# Side-chain swaps in an antibody Fv against a bacterial transcriptional repressor

The site on this bacterial transcriptional repressor mixes arginines and lysines with exposed aromatic and aliphatic side chains. A binder has to cover the nonpolar patches while compensating the charged groups beside them for the water they lose.

Target sequence: MKDILEQLKQQGYKLTKPREKVLEVLMHNHFAISAQDIHQKIKIIDKASVYRVLNLLEEFGLVNIENVNNEKLYCLARDPHHHVICKKCGYSEEVACTYSFDDFKNFINVQHQLTLTGLCKKCSN

Starting Fv: VH: QVELVQSGAEVKKPGESLKISCKGSGYNFAKYFIGWVRQAPGKGLEWMGEILAEYDHREYSPSFQGQVTISADKSISTAYLQWSSLKASDTAMYYCARDDDLMLALEYWGQGTLVTVSS VL: DIALTQPASVSGSPGQSITISCTGTSSNIGDDDYLSWYQQHPGKAPKLMIYEVSKRLSGVSNRFSGSKSGNTASLTISGLQAEDEADYYCSSYDDTLSQTVFGGGTKLTVL

The two are predicted to dock like this:
Amino acid sequence: MKDILEQLKQQGYKLTKPREKVLEVLMHNHFAISAQDIHQKIKIIDKASVYRVLNLLEEFGLVNIENVNNEKLYCLARDPHHHVICKKCGYSEEVACTYSFDDFKNFINVQHQLTLTGLCKKCSN
Amino acid sequence: QVELVQSGAEVKKPGESLKISCKGSGYNFAKYFIGWVRQAPGKGLEWMGEILAEYDHREYSPSFQGQVTISADKSISTAYLQWSSLKASDTAMYYCARDDDLMLALEYWGQGTLVTVSS
Amino acid sequence: DIALTQPASVSGSPGQSITISCTGTSSNIGDDDYLSWYQQHPGKAPKLMIYEVSKRLSGVSNRFSGSKSGNTASLTISGLQAEDEADYYCSSYDDTLSQTVFGGGTKLTVL
């Protein structure tokens, strides 16, 4: 929370009550979550405000995005980690990332994205 | 370099349909809201609505809800404003503009499309 | 219907300062800072000048400044020049409802 807020303030991001609520949902959900599900948790703001916050977080590199069943799922970019996501029901678990991709001659601030999909135990029965 | 280029001027009769366009270039089109603004001759600016092409998410001003259709084709980076049946009161200059999620303001504007509906 | 109210016209002489007001309510001006100012010369598209009450867009002269007190925002143009003659619009954005509203516009005449 504090590191994400600090980075946003350094980028000139003005934290308002609607925008703070979107960040709170992301902080309290350790799994990947869709824009629609974020909106469902804070119905008092419009969906466009959710999209605007998510777009800013993506632009600043503060969220990880995973595409599952043609739907974008978001989580805050904290410690290096990925998600394994059930293709059928959307259940997800965090997977720690132990790999680093650095030391490229012509690139700086290299990042990677990894989408892991499968079937959870409930959907595999 | 961000640029919005609108379709050319239109002269129409009442009851005809019309679809005008706004093509964005120099940025990731689908990631930014595109708004539509009307300006009747000698009058002020009126916000009509906006679209976020990535999600096909549309918002309309209450004054224009049901009066126009806003749409987009992200494959050709183009937003549209459409009437099914024009009225003489639709005579105006129509602008598209790109909204900025940080500023919450319309930073880049198209050149405008003059629509004339003769009665 | 809650609208942003601007004077229909203001005038000033070259070199003077003028102020254009934009009055709304606590819900569109008083409670947040999503207020912008646009300049429009005849036959041209509007140009964003000021956002977030007082922040100038890159390339906008420091002769243009914005402020807010209560439910009234103000655009001040110092060192008035002939090219400042234009229409000026304030605009408010409601982040919760994702709606934009423009003021009625103010015609600035440079005498």
């Amino acid at each position: 929370m504090k590191d994400i807020l600090e980075q946003l303030k350094q980028q000139g991001y003005k934290l308002t009550k609607p925008r703070e609520k979107v960040l709170e949902v992301l902080m309290h959900n350790h799994f990947a979550i869709s824009a629609q599900d974020i909106h469902q948790k804070i119905k008092i703001i419009d969906k466009a405000s959710v999209y605007r916050v998510l777009n800013l977080l993506e632009e600043f590199g503060l969220v990880n995005i995973e595409n599952v069943n043609n739907e974008k799922l978001y989580c805050l970019a904290r410690d290096p980690h990925h998600h394994v996501i059930c293709k059928k029901c959307g259940y997800s678990e965090e997977v720690a990332c132990t790999y680093s991709f650095d030391d490229f001659k012509n690139f700086i601030n290299v990042q990677h994205q990894l989408t892991l999909t499968g079937l959870c135990k409930k959907c595999s029965n | 370099q961000v640029e919005l280029v609108q379709s050319g001027a239109e002269v129409k009769k009442p009851g005809e349909s019309l679809k005008i366009s706004c093509k964005g270039s120099g940025y990731n089109f689908a990631k930014y809201f595109i708004g539509w603004v009307r300006q009747a001759p000698g009058k002020g600016l009126e916000w009509m609505g906006e679209i976020l092409a990535e999600y096909d998410h549309r918002e309309y001003s209450p004054s224009f809800q049901g009066q126009v259709t806003i749409s987009a084709d992200k494959s050709i980076s183009t937003a549209y404003l459409q009437w099914s049946s024009l009225k003489a009161s639709d005579t105006a200059m129509y602008y598209c503009a790109r909204d900025d999620d940080l500023m919450l303001a319309l930073e880049y504007w198209g050149q405008g499309t003059l629509v004339t509906v003769s009665s | 219907d809650i609208a942003l109210t601007q004077p229909a016209s203001v005038s000033g002489s070259p070199g003077q300062s003028i102020t254009i007001s934009c009055t709304g309510t606590s819900s569109n001006i008083g409670d947040d800072d999503y207020l912008s100012w646009y300049q429009q010369h005849p036959g041209k598209a509007p140009k964003l000048m000021i956002y977030e009450v007082s922040k100038r867009l890159s390339g906008v002269s420091n002769r243009f400044s914005g402020s807010k007190s209560g439910n009234t925002a103000s655009l001040t143009i110092s060192g008035l020049q002939a090219e400042d003659e234009a229409d000026y619009y304030c605009s408010s954005y409601d982040d919760t409802l994702s709606q934009t509203v423009f003021g009625g516009g103010t015609k600035l005449t440079v005498l």

Numbering is sequential along each chain and follows no antibody scheme. Antibody residues are marked heavy or light, and all others belong to the target. Every structure and every shift in binding here comes from computation, with nothing measured.

In the starting model, target R52 is surrounded by heavy F33, heavy L104, light Y93 and the heavy-chain acids E50, D99 and D101. CDR-H2 covers target Y51, while the light chain meets target K14, T16 and D46. Each candidate is compared with the parent sequence, the best design at that point.

## 1. Heavy L102→Y

Heavy L102→Y is predicted to destabilize the complex. In the parent sequence, this CDR-H3 leucine rests against target Y13. The candidate cannot be placed reliably, so its contacts are unknown. A larger, more rigid ring may fit the space less well, and leucine stays.

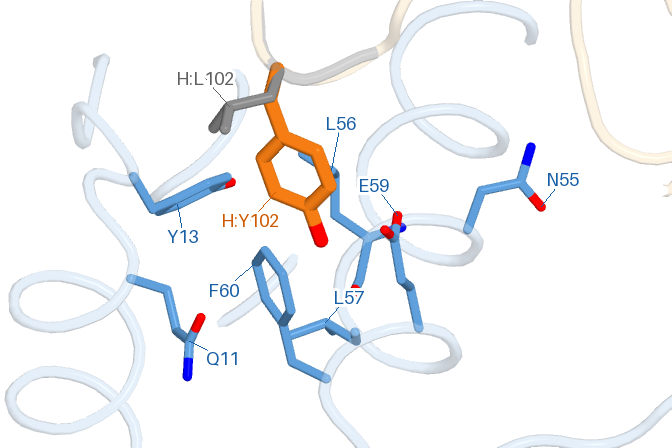
Heavy L102→Y is laid onto the parent's pose, with the old side chain gray, the new one orange and target residues, including Y13, L56 and F60, blue. Dashes in these pictures mark polar contacts in a single prediction; only those that persist from model to model count as bonds in the text.

## 2. Heavy D99→I and heavy L102→Y

Together, heavy D99→I and heavy L102→Y are computed to be unfavorable. Isoleucine cannot keep the salt bridge from heavy D99 in CDR-H3 to target R52, and the leucine against target Y13 is again replaced. No dependable model emerges. Because the tyrosine is unfavorable alone, this result says little about isoleucine, and neither swap is kept.

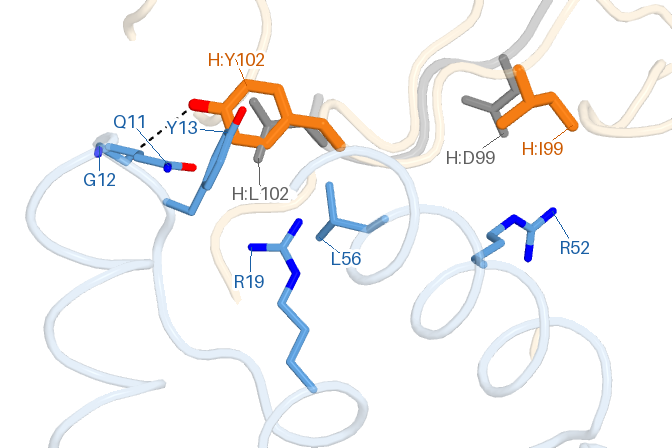
Heavy D99→I and heavy L102→Y appear with target Y13, R19, R52 and L56.

## 3. Heavy Y55→A and light L97→N

The pairing of heavy Y55→A with light L97→N is predicted to improve binding. In CDR-H2, alanine still touches target Y51 but gives up the tyrosine's hydrogen bond to target Y74. In CDR-L3, asparagine only grazes target D46, as leucine does.

Elsewhere, heavy F33 gains contact with target Y51, light S98 gains a hydrogen bond to the backbone of target S49, and light T96 loses contact with target I45. This resettling may account for the gain, but the candidate cannot separate the swaps. Both enter the parent sequence.

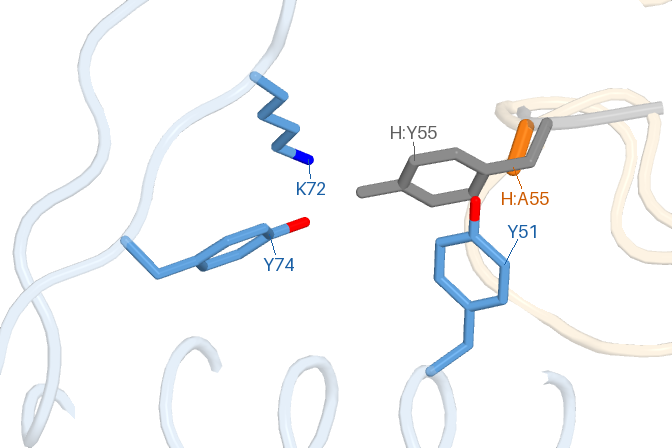
Heavy Y55→A is shown beside target Y51, K72 and Y74.

## 4. Light D95→N

Light D95→N is predicted to be strongly deleterious. The CDR-L3 aspartate hydrogen-bonds to target T16 and S49 and lies against P18, whereas the asparagine candidate has no trustworthy pose. The amide preserves size but removes the charge and turns an acceptor into a donor. Charge may be what matters, since the aspartate pairs with target R19 in the starting model. It is retained.

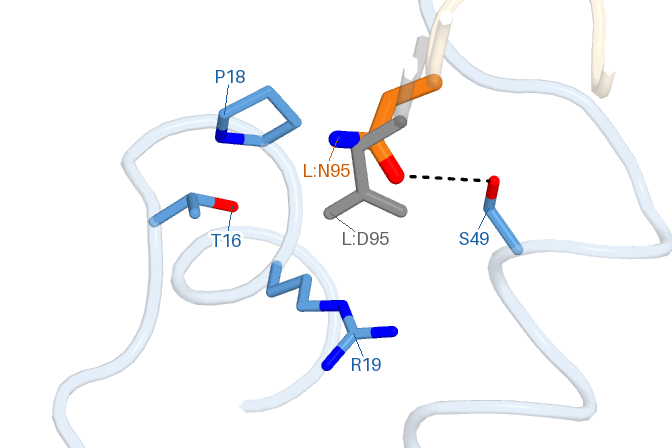
Light D95→N is drawn with target T16, P18, R19 and S49.

## 5. Heavy D101→V

Heavy D101→V is predicted to impair binding severely. This CDR-H3 aspartate forms a salt bridge with target R52, packs against R52 and L56, and hydrogen-bonds through its backbone to R19. Valine's contacts cannot be assigned. A nonpolar side chain that branches next to the backbone may suit neither the polar surroundings nor the loop's shape, and the swap is dropped.

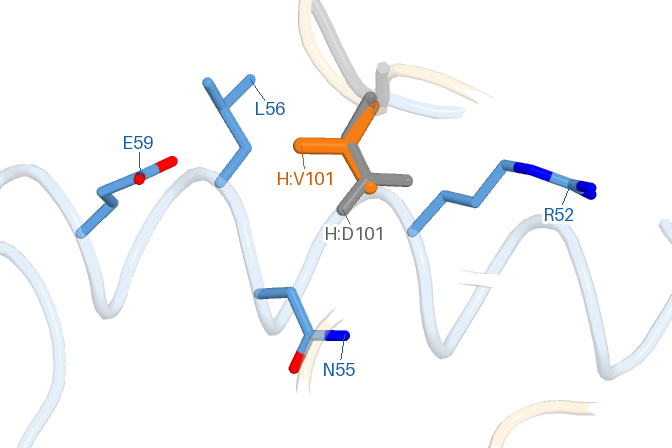
Heavy D101→V appears among target R52, N55, L56 and E59.

## 6. Heavy F33→L

With heavy F33→L, the computed effect is highly unfavorable. The CDR-H1 phenylalanine lies across target A48, Y51 and R52 at the center of the site, and the leucine candidate finds no convincing arrangement. Leucine is also hydrophobic, so the broad, flat face of the ring is probably what this helix needs. Phenylalanine stays.

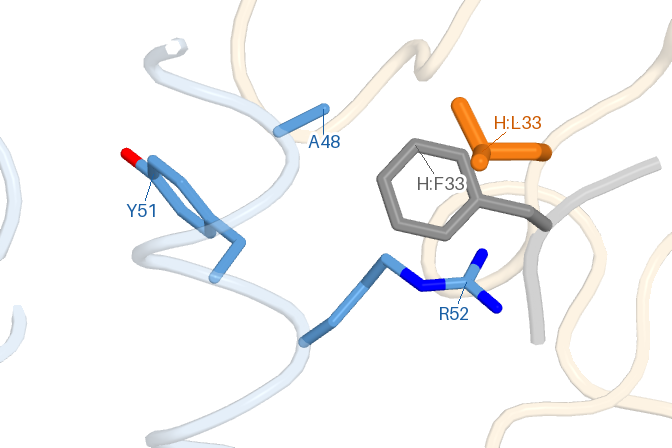
Heavy F33→L is shown against target A48, Y51 and R52.

## 7. Light S98→K

Light S98→K is predicted to be damaging. The CDR-L3 serine sits against target D46 and hydrogen-bonds to both D46 and S49. With lysine, the Fv adopts a different pose, in which the new residue bonds to the backbone of target Q11 and touches G12 and Y13. Although an acid lies near the original position, lysine is perhaps too long to replace serine's close contacts. The parent sequence stands.

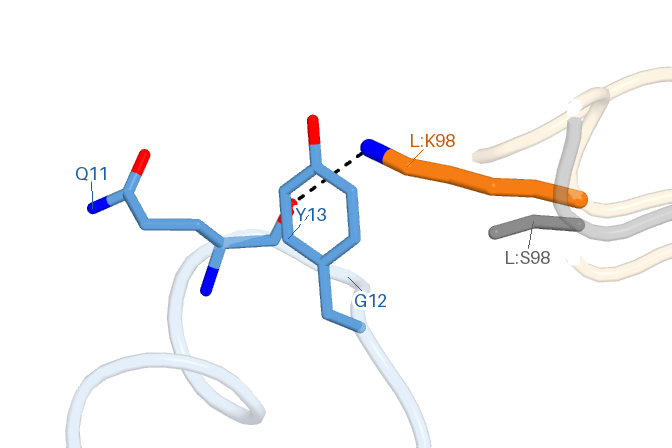
Light S98→K is shown near target Q11, G12 and Y13, with the parent laid onto the new pose.

## 8. Heavy F33→Y

Heavy F33→Y is predicted to destabilize the complex greatly. The swap adds only a hydroxyl to the ring that covers target A48, Y51 and R52, yet the binding geometry becomes uncertain. That hydroxyl may crowd its neighbors or be buried without a partner. Taken with the leucine result, this suggests a space closely matched to phenylalanine, which is kept.

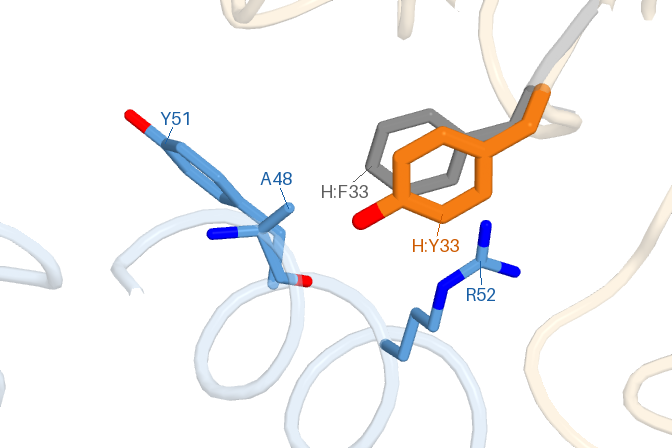
Heavy F33→Y is laid onto the parent's pose beside target A48, Y51 and R52.

## 9. Heavy D101→Q

Heavy D101→Q is predicted to be neutral. Glutamine loses the salt bridge to target R52 but preserves the backbone bond to R19 and the packing against R52 and L56. Heavy L102 also reaches target L56, while light D95 loses a hydrogen bond to target S49. Set beside valine, this suggests that polarity or shape matters more here than charge. The swap is not carried forward.

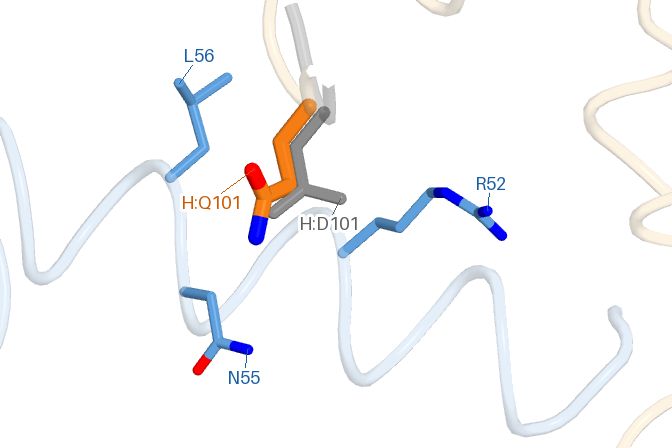
Heavy D101→Q is drawn with target R52, N55 and L56.

## 10. Heavy E54→Q

For heavy E54→Q, the prediction is impaired binding. The CDR-H2 glutamate forms a salt bridge with target K72, which glutamine trades for hydrogen bonds to K72 and N55. Heavy K31 is no longer close to the like charge of target K72, but light E52 loses contact with target K14. Neutral hydrogen bonds appear to be an incomplete substitute for this ion pair, and glutamate remains.

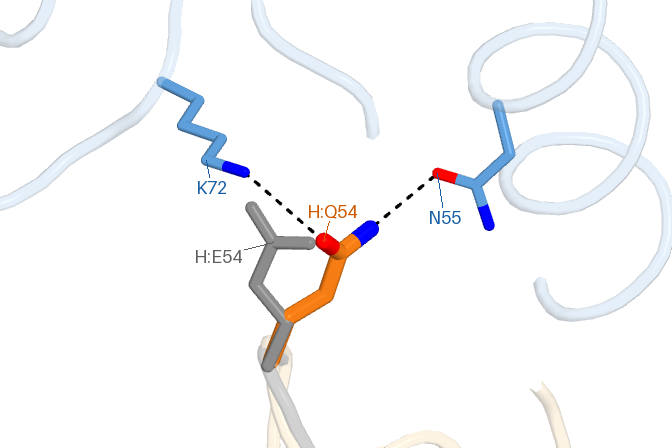
Heavy E54→Q appears beside target N55 and K72.

## 11. Heavy D101→E and heavy L102→W

Combining heavy D101→E with heavy L102→W is predicted to be very damaging. Both side chains grow: the acid that pairs with target R52 and the hydrophobic residue that meets target Y13. The new contacts cannot be modelled with confidence. Crowding around CDR-H3 is plausible, though neither swap can be singled out, and both are discarded.

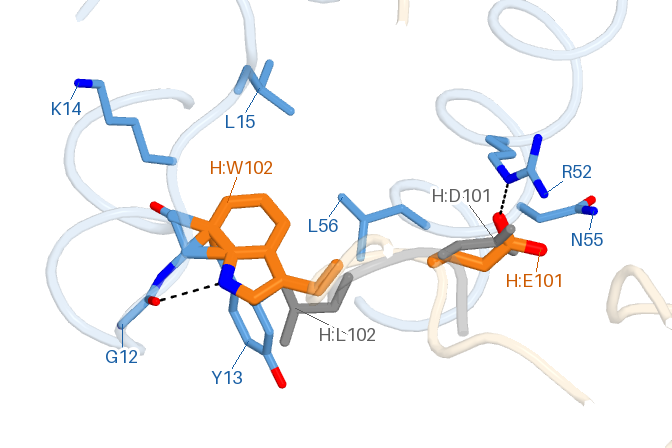
Heavy D101→E and heavy L102→W are shown with target residues including Y13, K14, R52 and L56.

## 12. Heavy E50→Q and light Y93→R

Heavy E50→Q with light Y93→R is predicted to be tolerated, with little net change. In CDR-H2, the salt bridge to target R52 becomes a hydrogen bond. In CDR-L3, a tyrosine that packs against and bonds to R52 gives way to a nearby positive charge.

Both changes look costly, so the local contacts do not explain the result. New contacts from heavy L102 to target R19 and L56 may compensate, although others are lost, including the bond from light D95 to target T16. The parent sequence is unchanged.

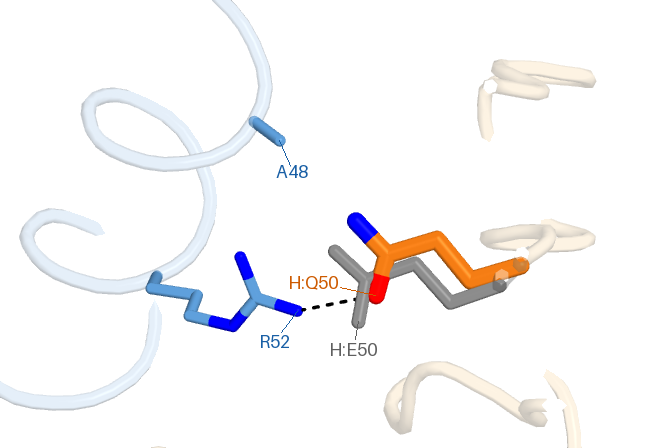
Heavy E50→Q is drawn with target A48 and R52.

## 13. Heavy E54→V

Heavy E54→V is computed to be sharply unfavorable. Valine cannot reproduce the salt bridge to target K72, and the candidate's placement is unresolved. The order of glutamate, then glutamine, then valine suggests that this lysine is best met by a charge, less well by a neutral polar group, and poorly by a short hydrocarbon. Glutamate is kept.

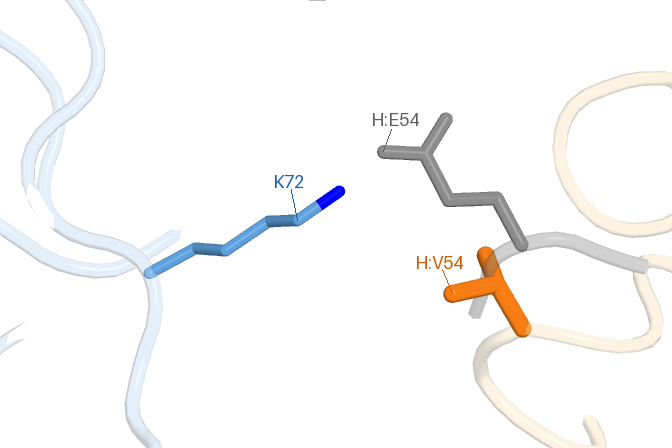
Heavy E54→V is shown next to target K72.

## 14. Heavy D101→N

Heavy D101→N is predicted to stabilize the complex. Asparagine keeps the backbone bond to target R19 and the contact with L56, while giving up both the salt bridge and the packing with R52. Heavy L102 gains its own backbone bond to R19 and contact with L56. Light Y93 gains a hydrogen bond to target S49, and light D95 loses side-chain bonds to target T16 and S49.

With heavy E50 and heavy D99 already pairing with R52, another acid may add little for the cost of shedding its water. Asparagine stays polar, unlike valine, and keeps aspartate's length, unlike glutamine, which may explain its advantage. It joins the parent sequence.

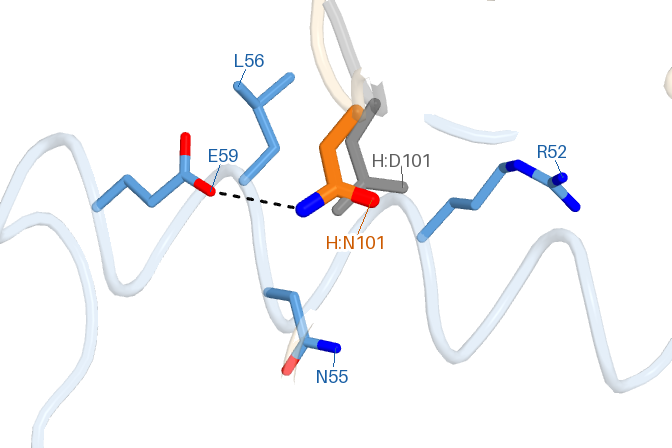
Heavy D101→N appears among target R52, N55, L56 and E59.

## 15. Heavy D99→I

On its own, heavy D99→I is predicted to be about neutral. The salt bridge to target R52 disappears, and isoleucine makes only glancing contact with the arginine. The ion pair may be worth roughly what it costs to bury the acid, at least in this background. Aspartate stays in the parent sequence.

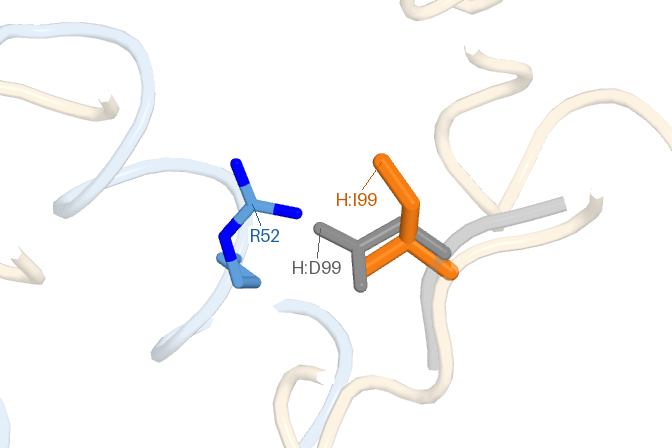
Heavy D99→I is drawn beside target R52.

## 16. Heavy A55→Y

Heavy A55→Y, a return to the starting residue, is predicted to be beneficial. Tyrosine maintains the contact with target Y51 and restores the hydrogen bond to Y74, which alanine cannot make. Light S98 exchanges packing for a backbone bond to target D46, and light Y93 loses its bond to target S49.

The swap is kept. It also suggests that the gain in candidate 3 comes from light L97→N despite the alanine, although that swap is never tested alone and its slight contact offers no clear reason.

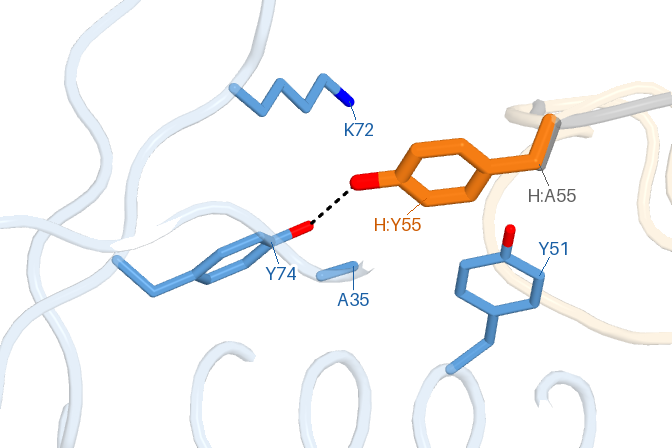
Heavy A55→Y is shown with target A35, Y51, K72 and Y74.

## The resulting design and the target's preferences

Candidate 16 is the best overall: VH: QVELVQSGAEVKKPGESLKISCKGSGYNFAKYFIGWVRQAPGKGLEWMGEILAEYDHREYSPSFQGQVTISADKSISTAYLQWSSLKASDTAMYYCARDDNLMLALEYWGQGTLVTVSS VL: DIALTQPASVSGSPGQSITISCTGTSSNIGDDDYLSWYQQHPGKAPKLMIYEVSKRLSGVSNRFSGSKSGNTASLTISGLQAEDEADYYCSSYDDTNSQTVFGGGTKLTVL

It differs from the start only by heavy D101→N and light L97→N. It is predicted to bind far better, and its interface is modelled with moderate confidence.

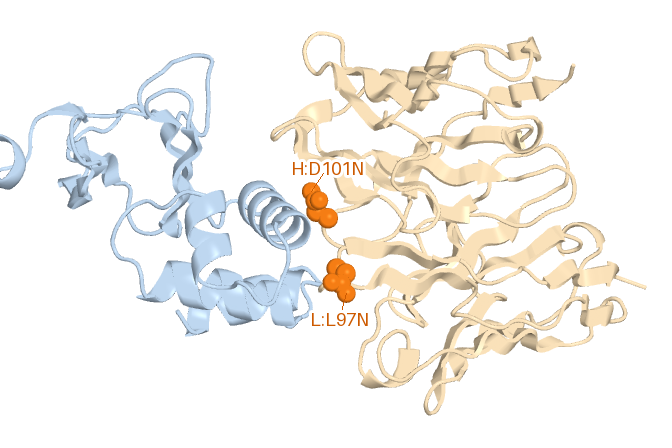
The whole final complex shows the target in pale blue and the Fv in pale orange, with heavy N101 and light N97 as orange spheres.

The predictions favor an interface built on phenylalanine at heavy 33 against target A48 and R52, glutamate at heavy 54 opposite target K72, and aspartate at light 95 near target P18 and S49. Around these, they prefer tyrosine at heavy 55 to span target Y51 and Y74, a small hydrogen-bonding serine at light 98, and asparagine followed by leucine at heavy 101 and 102, facing target R19 and L56. Asparagine at light 97 is favored on indirect evidence.

The salt bridges to target R52 appear more dispensable than the one to K72, though no single candidate removes them all. The predictions argue against leucine or tyrosine at heavy 33, loss of charge at heavy 54 or light 95, valine at heavy 101, lysine at light 98, and tyrosine, or possibly any bulky aromatic, at heavy 102.